Scientist: The target is the putative lipoprotein LppO of Mycobacterium tuberculosis: CSAHSGPGSPPSAPSAPAAATVMVEGHTHTISGVVECRTSPAVRTATPSESGTQTTRVNAHDDSASVTLSLSDSTPPDVNGFGISLKIGSVDYQMPYQPVQSPTQVEATRQGKSYTLTGTGHAVIPGQTGMRELPFGVHVTCP

The starting antibody Fv, with each chain numbered sequentially, is: VH: QVQLVQSGAEVKKPGASVKVSCKAFGYTFTSHVIHWVRQAPGQGLEWVGWIYPEKGKTNYAQKFQGRVTMTRDTSISTAYMELSRLRSDDTAVYYCARDDKGYDIIAIWGQGTMVTVSS VL: DIQMTQSPSSVSASVGDRVTIACRASESISFMLNWYQQRPGKAPQLLIYAAKTLASGVPSRFSGSGSGTDFTLTINSLQPEDFATYYCQQYFFGPYTFGGGTKLEIK

Structure prediction before any mutation:
Amino acid sequence: CSAHSGPGSPPSAPSAPAAATVMVEGHTHTISGVVECRTSPAVRTATPSESGTQTTRVNAHDDSASVTLSLSDSTPPDVNGFGISLKIGSVDYQMPYQPVQSPTQVEATRQGKSYTLTGTGHAVIPGQTGMRELPFGVHVTCP
Amino acid sequence: QVQLVQSGAEVKKPGASVKVSCKAFGYTFTSHVIHWVRQAPGQGLEWVGWIYPEKGKTNYAQKFQGRVTMTRDTSISTAYMELSRLRSDDTAVYYCARDDKGYDIIAIWGQGTMVTVSS
Amino acid sequence: DIQMTQSPSSVSASVGDRVTIACRASESISFMLNWYQQRPGKAPQLLIYAAKTLASGVPSRFSGSGSGTDFTLTINSLQPEDFATYYCQQYFFGPYTFGGGTKLEIK
């Protein structure tokens, strides 16, 4: 994914087909399934502190991983929430995010039709009732 | 031990207001969202809203917007829900509940407060 | 709002039976679904979170499955104490709506 350095690269990267890549705890997977992105007017709730006027919902999945994102059209995007999962070995790690929690740090950026989310999140611990704080990343390009 | 203890049952007339309290024990009150959920007799569960006690930010289900106010007093670790302009179909048990994973996985419930609205 | 539809609304079953309860979301909620058990006169108790992870102290005869929009709670080898009403709830995006409930009656 680093084909944009210096002269001699192919002509400007095509408007790449939609793609989604997820990383949890250093394990990275590019999702083979279709990336769906749907934009609709933002749904407001109690406070006026929300940014933007539209929300984009992203869905992608395959047998090993899934990504569901809800993102505002602000700059940088606000993350309204996400659910990501990644099978590592025989274990299906699941990481939710809602922005209410103070210690979880999520950074989101948008460039064109691409979104990049990074940070640490809390994943459901395999075989236990607790959660683990793990580094994660998501890169998605909408069609 | 984490515990939520609610105020006692209330009987109100239509048009009145009710304020239910929820005192938290055994954890850092400002670190977790408090949800309010109600259940009319013989009916299912209905989410009313949440308050995040740190700064008092709230989010209400649209059905209750304009009639519900959620507040808190961090000095006594207590959340409040006030419902105004009561009508008979507001008769319900009102629960406060706390997340247990920080992601609105609601696991810790108060005992419930019965609010009866009748003429 | 994300609407949650449970089926069936009630079920009668015998001790030892396998019971399956379905929950459908009106749009994708990923894995972000809770299941609750509520005994008469009591507050709900969390059974399952993240669609399939058992809450602390919940017997292994309970299991959850599904993702996206279609979810299932299964009780293997039904016990007398499992008489209760069961609710699903999505927690992906507010308002955090509940299903209508499934009343389990033991015969």

Colleague: Every structure and outcome here is predicted, and none rests on a binding measurement.

Scientist: What does heavy-chain Tyr103Phe, in CDR-H3, do?

Colleague: It is predicted to be neutral, so the starting design remains the incumbent. Phenylalanine keeps the packing against target Pro96, His122 and Met131 but loses the hydrogen bond to His122, which therefore seems dispensable. Heavy-chain Asp104 takes over the contact with target Gln98.

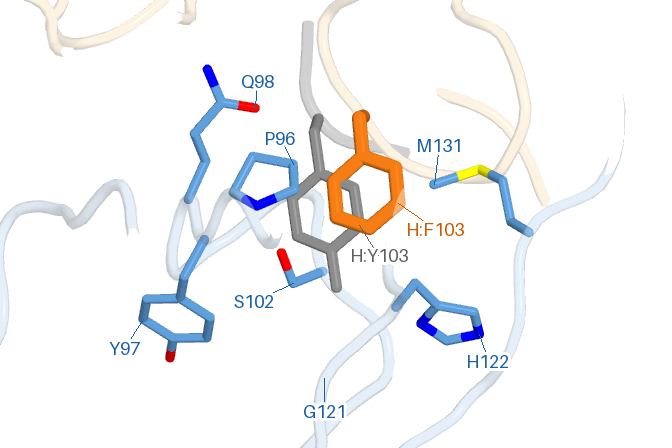
Heavy-chain Tyr103Phe, with the old side chain gray, the new one orange, and target residues including Pro96, His122 and Met131 blue. Only one of the repeated predictions is pictured each time, with dashes for its possible hydrogen bonds; a bond that most other predictions lack is treated as absent in the text.

Scientist: And heavy-chain Asn59Lys + Tyr103Ala?

Colleague: That pair is far inferior by the score and is dropped. No reliable pose emerges. Losing the ring that covers target Pro96 and His122 is a plausible cause, since heavy-chain Asn59 has no steady contact, but this step cannot separate the two.

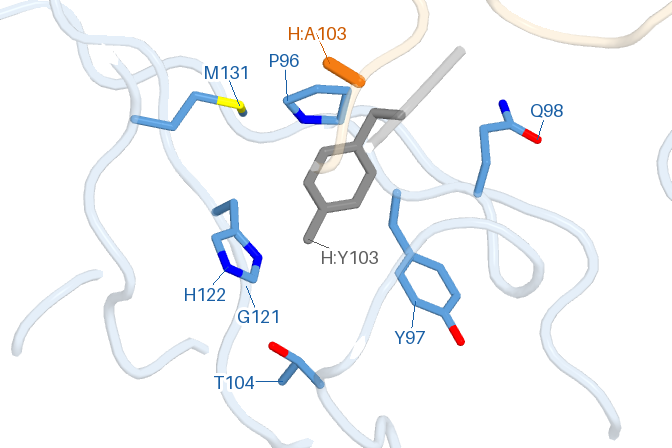
Heavy-chain Tyr103Ala with target Pro96, Gln98, His122 and Met131.

Scientist: What about heavy-chain Asp100His, in CDR-H3?

Colleague: It is predicted to be beneficial and becomes the incumbent. The aspartate has no stable partner, and histidine only grazes target Met131. Elsewhere, heavy-chain Trp50 gains target Thr47 and heavy-chain Asp104 engages target Gln98, so the benefit may be indirect.

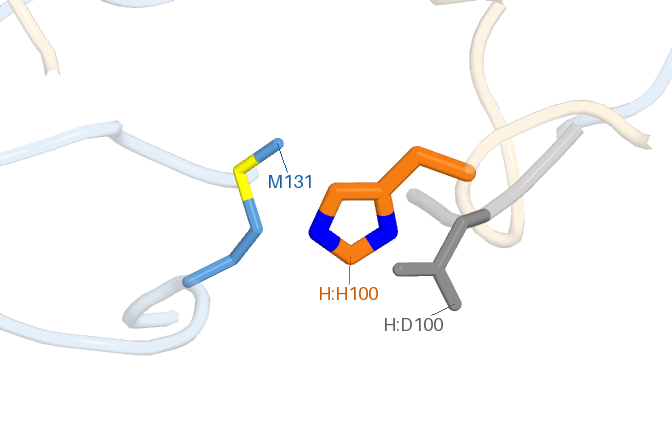
Heavy-chain Asp100His with target Met131.

Scientist: Next is heavy-chain Gly102Tyr + light-chain Met32Leu.

Colleague: This is superior by the score, and both are carried forward. Where glycine hardly reaches the target, tyrosine lies against its Pro103, His122 and Met131. The CDR-L1 leucine keeps target Pro96 but gives up Gln98. Burying a ring probably helps, though neither substitution is isolated.

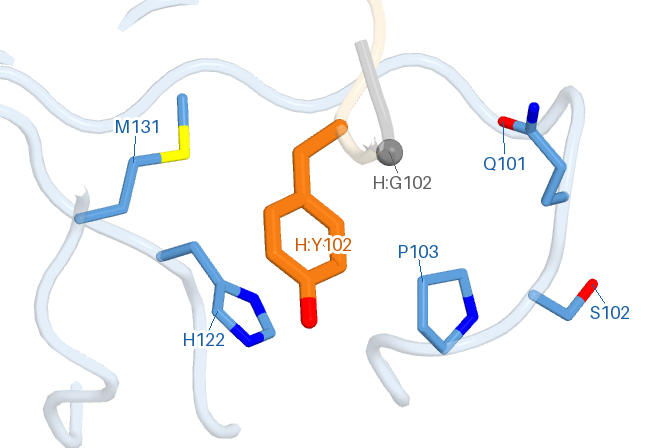
Heavy-chain Gly102Tyr with target Pro103, His122 and Met131.

Scientist: How does light-chain Ser30Asn fare in CDR-L1?

Colleague: It is slightly inferior by the score, so serine stays. Asparagine retains the packing against target Thr68 and Gly83 and adds hydrogen bonds to Ser66, Thr68 and the Gly83 backbone. However, light-chain Ser28 loses its bond to target Thr68, and light-chain Lys52 leaves target Pro126, which may offset those gains.

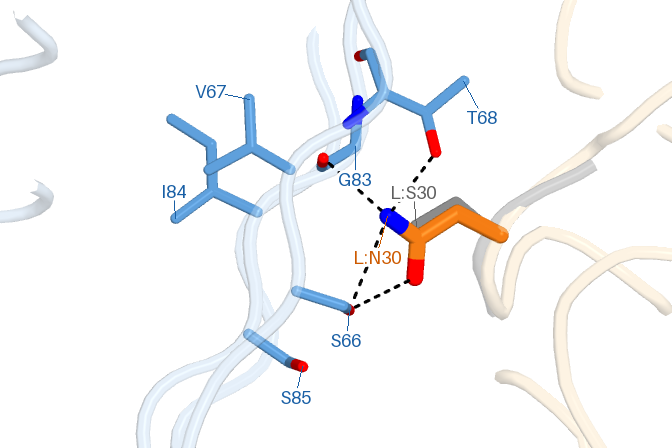
Light-chain Ser30Asn with target Ser66, Thr68 and Gly83.

Scientist: What happens with heavy-chain Asp104Tyr + Ile105Tyr?

Colleague: The pair is predicted to be neutral and is not kept. Neither original CDR-H3 residue has a steady contact in the incumbent. Heavy-chain Tyr104 reaches target Pro96, Tyr97, Gln98 and Gln101, while heavy-chain Tyr105 finds no partner. Light-chain contacts with target Thr68, Gly83 and Val124 disappear, suggesting a trade between the chains.

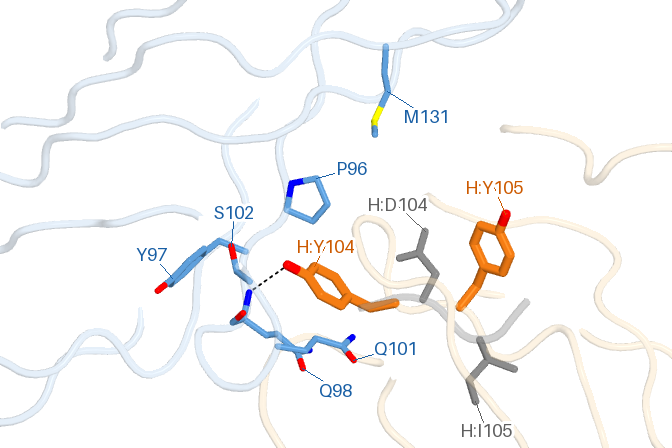
Heavy-chain Asp104Tyr + Ile105Tyr with target Pro96, Tyr97, Gln98 and Gln101.

Scientist: And light-chain Phe31Tyr + Phe92Gln?

Colleague: They are predicted to be strongly deleterious, and the incumbent stands. Light-chain Phe31 normally rests on target strand residues including Gly83, Ile84, Met95 and Pro96, while light-chain Phe92 covers target Thr68 and Phe82. Added polarity may be costly to bury there, but the variant has no trustworthy pose to inspect.

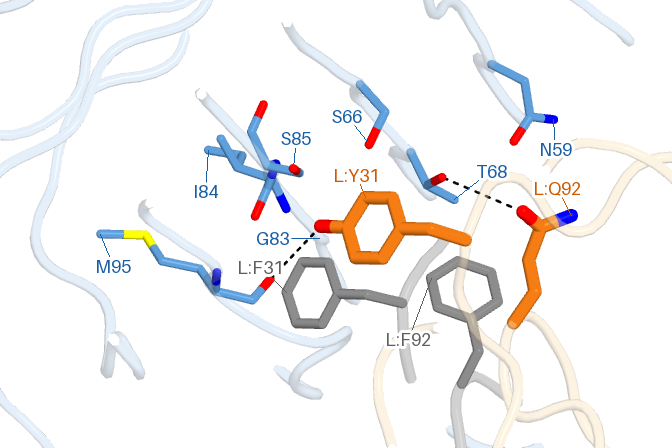
Light-chain Phe31Tyr + Phe92Gln with target Thr68, Gly83, Ile84 and Met95.

Scientist: What does heavy-chain Asp104Tyr do alone?

Colleague: It is inferior by the score and is set aside. Replacing the unengaged aspartate, the ring meets target Thr47, Gln98, Val100 and Gln101, missing Pro96 and Tyr97 this time. The light chain loses contacts with target Thr68, Gly83 and Pro126, so the added bulk may shift the binder unfavorably in this setting.

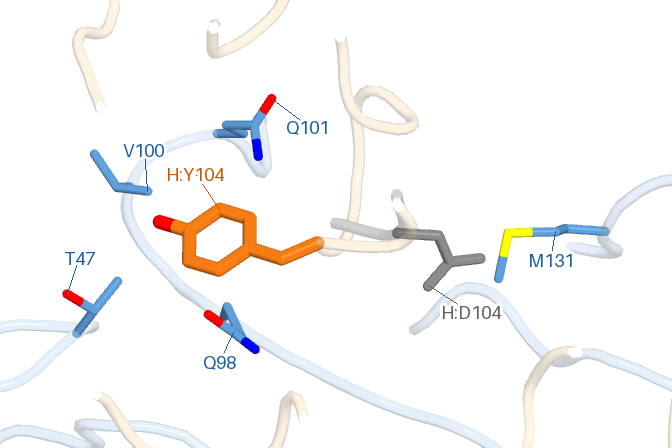
Heavy-chain Asp104Tyr with target Thr47, Gln98, Val100 and Gln101.

Scientist: How about heavy-chain Tyr102His + light-chain Tyr91Lys?

Colleague: The prediction is neutral, leaving the incumbent in place. Histidine holds target Pro103 and His122 but lets go of Met131. The CDR-L3 lysine bonds to target Gln98 through its backbone, just as tyrosine does, which may explain why such a different side chain is tolerated.

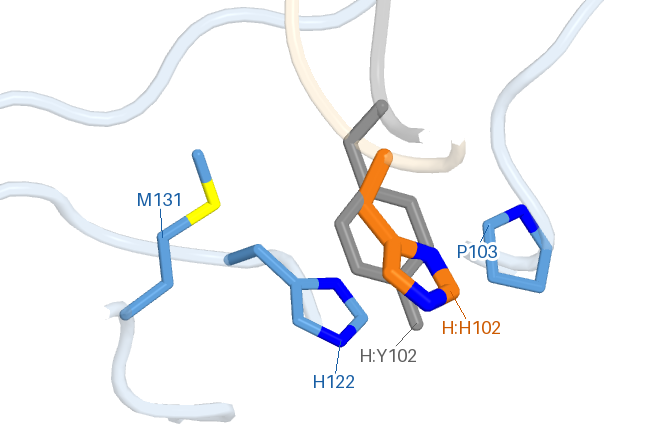
Heavy-chain Tyr102His with target Pro103, His122 and Met131.

Scientist: This step combines heavy-chain Val33Asn + Trp50Val + Tyr102Val + light-chain Lys52Asn.

Colleague: The set is predicted to be deleterious and is discarded. Heavy-chain Asn33 swaps packing for a hydrogen bond to target Gln101, and heavy-chain Val102 keeps target His122 and Met131. But heavy-chain Val50 loses the tryptophan's hold on target Thr47 and Val100, and light-chain Asn52 loses the salt bridge to target Asp92. Either loss could contribute.

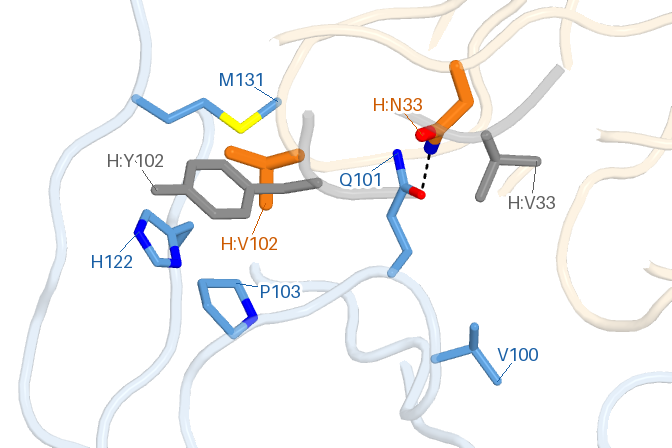
Heavy-chain Tyr102Val + Val33Asn with target Gln101, His122 and Met131.

Scientist: What follows from light-chain Ser30Thr + Phe31Ser + Tyr91Ser + Phe93His?

Colleague: By the score it is far inferior, so nothing carries over. The binder has no dependable placement. It gives up light-chain Phe31 on the target strands and light-chain Phe93 against target Ala46, Glu50 and Arg57. Lost nonpolar packing is a likely reason, though no single substitution can be blamed.

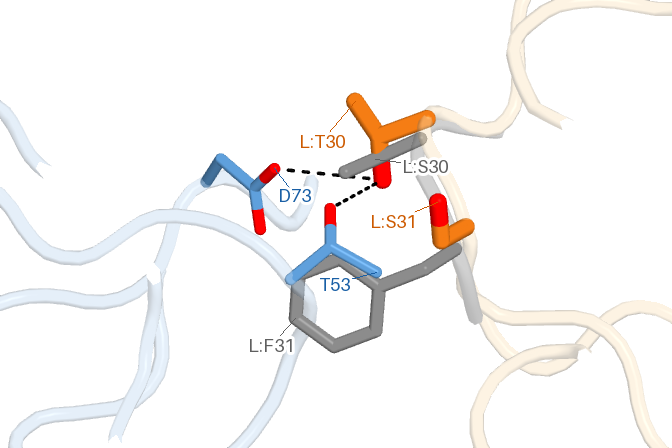
Light-chain Phe31Ser + Ser30Thr, with the old binder overlaid on the new pose, and target Thr53 and Asp73.

Scientist: And light-chain Phe92Gln by itself?

Colleague: It is predicted to be strongly deleterious, and phenylalanine stays. Glutamine still meets target Thr68 but loses Phe82, and the backbone bond from light-chain Tyr91 to target Gln98 goes too. This CDR-L3 site appears to need a hydrophobic side chain, which could suffice to explain the earlier result with light-chain Phe31Tyr.

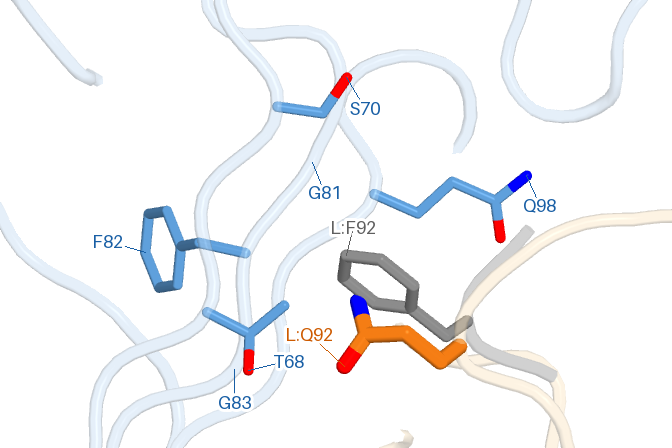
Light-chain Phe92Gln with target Thr68, Phe82 and Gln98.

Scientist: What about light-chain Glu27Asp + Leu32Glu + Phe92His + Phe93Ile?

Colleague: That is far inferior by the score and is rejected. The pose is too uncertain to read. The substitutions shorten the salt-bridge partner of target Arg57, put a charge where leucine meets target Pro96, make the partner of target Phe82 more polar and remove the neighboring ring. Any of these might hurt.

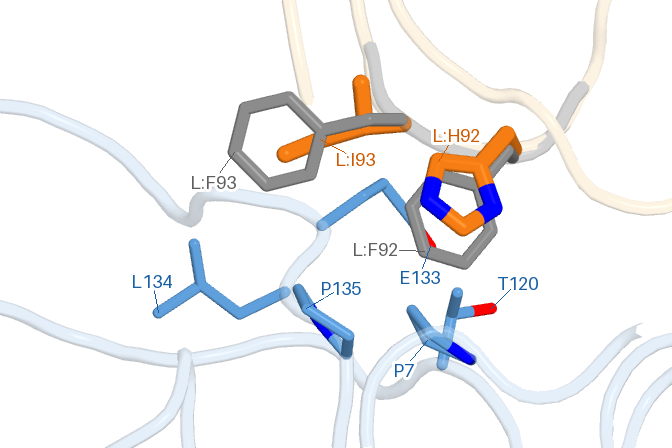
Light-chain Phe93Ile + Phe92His, with the old binder overlaid on the new pose, and target Thr120, Glu133, Leu134 and Pro135.

Scientist: How does heavy-chain Ser31Asp + light-chain Leu32Phe compare?

Colleague: It is predicted to be deleterious, so the incumbent holds. Heavy-chain position 31 has no steady contact either way. The phenylalanine extends beyond target Pro96 to Phe82, Gly83 and Gln98, but other light-chain residues lose target Thr68, Gly83 and Val124. The larger ring may displace its neighbors.

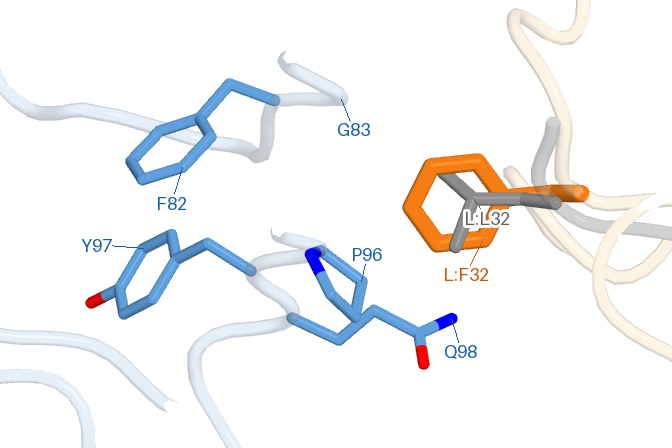
Light-chain Leu32Phe with target Phe82, Gly83, Pro96 and Gln98.

Scientist: Now take heavy-chain Asp99Ala + Tyr103Leu + Asp104Tyr + light-chain Ser30Asn.

Colleague: The combination is superior by the score and becomes the incumbent. Heavy-chain Tyr103 by now only brushes the target, whereas leucine settles against target Pro96, Val124 and Met131. Heavy-chain Tyr104 gains target Pro96, Tyr97 and Gln98, and light-chain Asn30 bonds to target Ser66, Thr68 and Gly83. Heavy-chain position 99 stays marginal. Since the new tyrosine and asparagine are each unfavorable alone, their value may depend on the reshaped CDR-H3, but the credit cannot be divided.

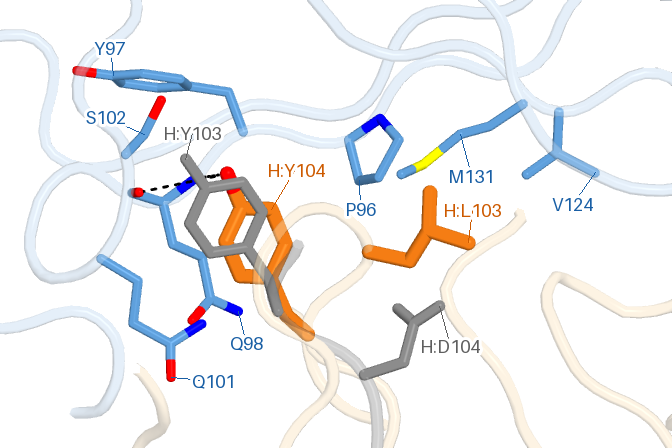
Heavy-chain Tyr103Leu + Asp104Tyr with target Pro96, Tyr97, Gln98, Val124 and Met131.

Scientist: What does heavy-chain His100Ile + light-chain Phe93Asp give?

Colleague: A neutral prediction, and neither is adopted. Isoleucine preserves the backbone bond to target Gln101 but loses Met131. Aspartate abandons packing against target Glu50 and Arg57 and sits near the like charge of Glu50. These local contacts do not explain why there is no penalty.

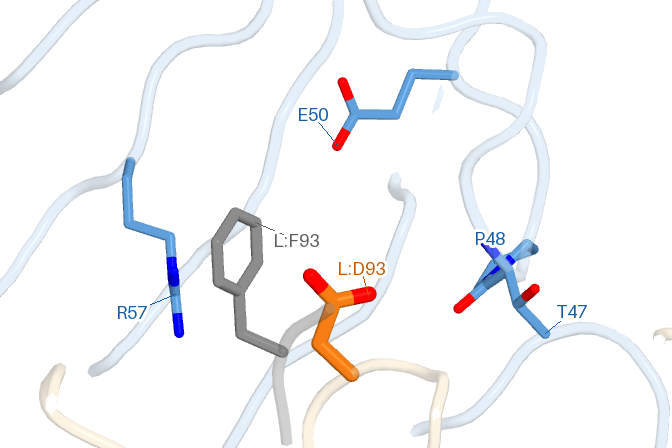
Light-chain Phe93Asp with target Glu50 and Arg57.

Scientist: And light-chain Phe92Leu + Tyr96Trp, both in CDR-L3?

Colleague: They are predicted to be beneficial and form the new incumbent. Leucine keeps both target Thr68 and Phe82, so an aromatic ring seems unnecessary there. Tryptophan stays against target Thr47 and replaces a hydrogen bond to Gln98 with packing. Light-chain Leu32 also regains target Pro96. Which substitution drives the gain is unresolved.

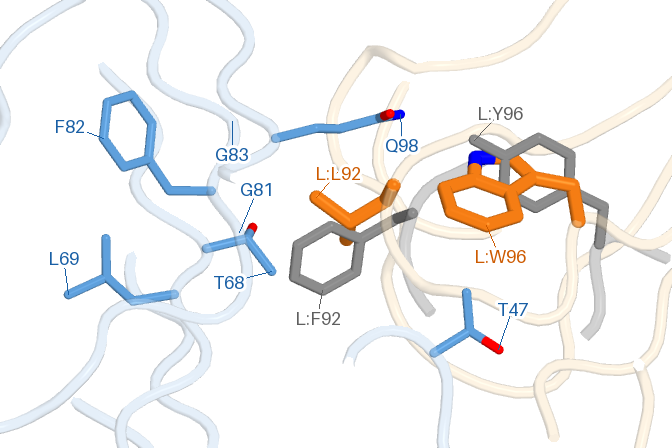
Light-chain Phe92Leu + Tyr96Trp with target Thr47, Thr68, Phe82 and Gln98.

Scientist: What about heavy-chain Ser31Asp alone?

Colleague: It is predicted to be neutral, so serine remains. Either CDR-H1 residue only skims target Gln101. This points toward light-chain Leu32Phe as the liability in the earlier pair, although the background has since changed.

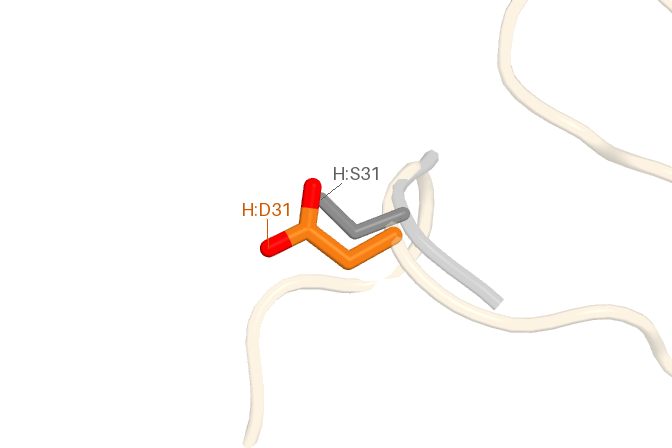
Heavy-chain Ser31Asp, with no target residue near enough to draw.

Scientist: How does heavy-chain Leu103Gln fare?

Colleague: It is level by the score, and leucine is retained. Both touch target Val124 and Met131. Glutamine adds target Pro96 and exchanges packing against His122 for a hydrogen bond to its backbone, so the site seems to accept a polar tip that finds a partner.

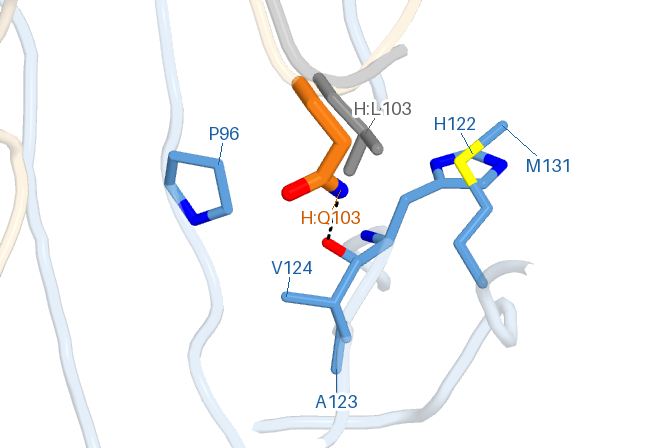
Heavy-chain Leu103Gln with target Pro96, His122, Val124 and Met131.

Scientist: Which design is best overall?

Colleague: The one carrying heavy-chain Asp99Ala + Asp100His + Gly102Tyr + Tyr103Leu + Asp104Tyr and light-chain Ser30Asn + Met32Leu + Phe92Leu + Tyr96Trp. It is far superior to the start by the score, and its interface is predicted with confidence.

Its sequence is: VH: QVQLVQSGAEVKKPGASVKVSCKAFGYTFTSHVIHWVRQAPGQGLEWVGWIYPEKGKTNYAQKFQGRVTMTRDTSISTAYMELSRLRSDDTAVYYCARAHKYLYIIAIWGQGTMVTVSS VL: DIQMTQSPSSVSASVGDRVTIACRASESINFLLNWYQQRPGKAPQLLIYAAKTLASGVPSRFSGSGSGTDFTLTINSLQPEDFATYYCQQYLFGPWTFGGGTKLEIK

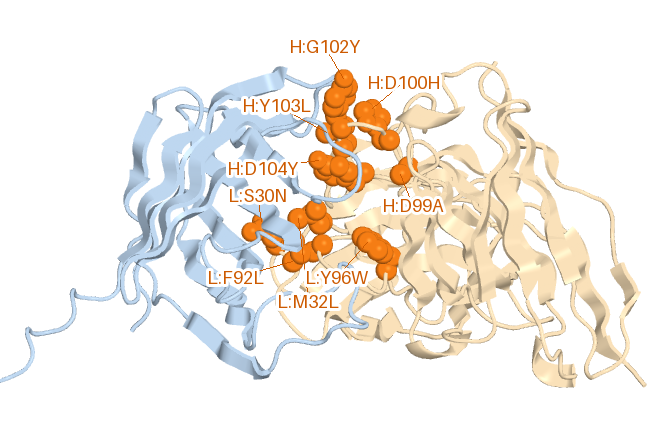
The whole final complex, with the target pale blue, the binder pale orange and side chains that differ from the start as orange spheres.

Scientist: So what does this target want from a binder?

Colleague: The predictions favor hydrophobic cover on its strands. The clearest case is light-chain position 92, with leucine or phenylalanine against target Thr68 and Phe82. Light-chain Phe31 and Leu32 cover the area around target Pro96, and light-chain Trp96 and heavy-chain Trp50 flank target Thr47, though none of these is varied alone. Polar contacts complete the site: light-chain Glu27 pairs with target Arg57, light-chain Asn30 bonds to target Ser66 and Thr68, and binder backbone groups hold target Gln98 and Gln101.

In CDR-H3, they favor heavy-chain positions 102 to 104 having side chains large enough to reach target His122, Met131, Val124 and Pro96. Tyrosine or histidine serves at 102, and leucine or glutamine at 103. Tyrosine at 104 is part of an improvement only alongside other substitutions.

They disfavor glutamine at light-chain position 92 and, less certainly, serine at light-chain 31, charge or extra bulk at light-chain 32, valine at heavy-chain 50 and alanine at heavy-chain 103. New contacts alone do not assure better predicted binding, because a gain at one position often comes with losses elsewhere.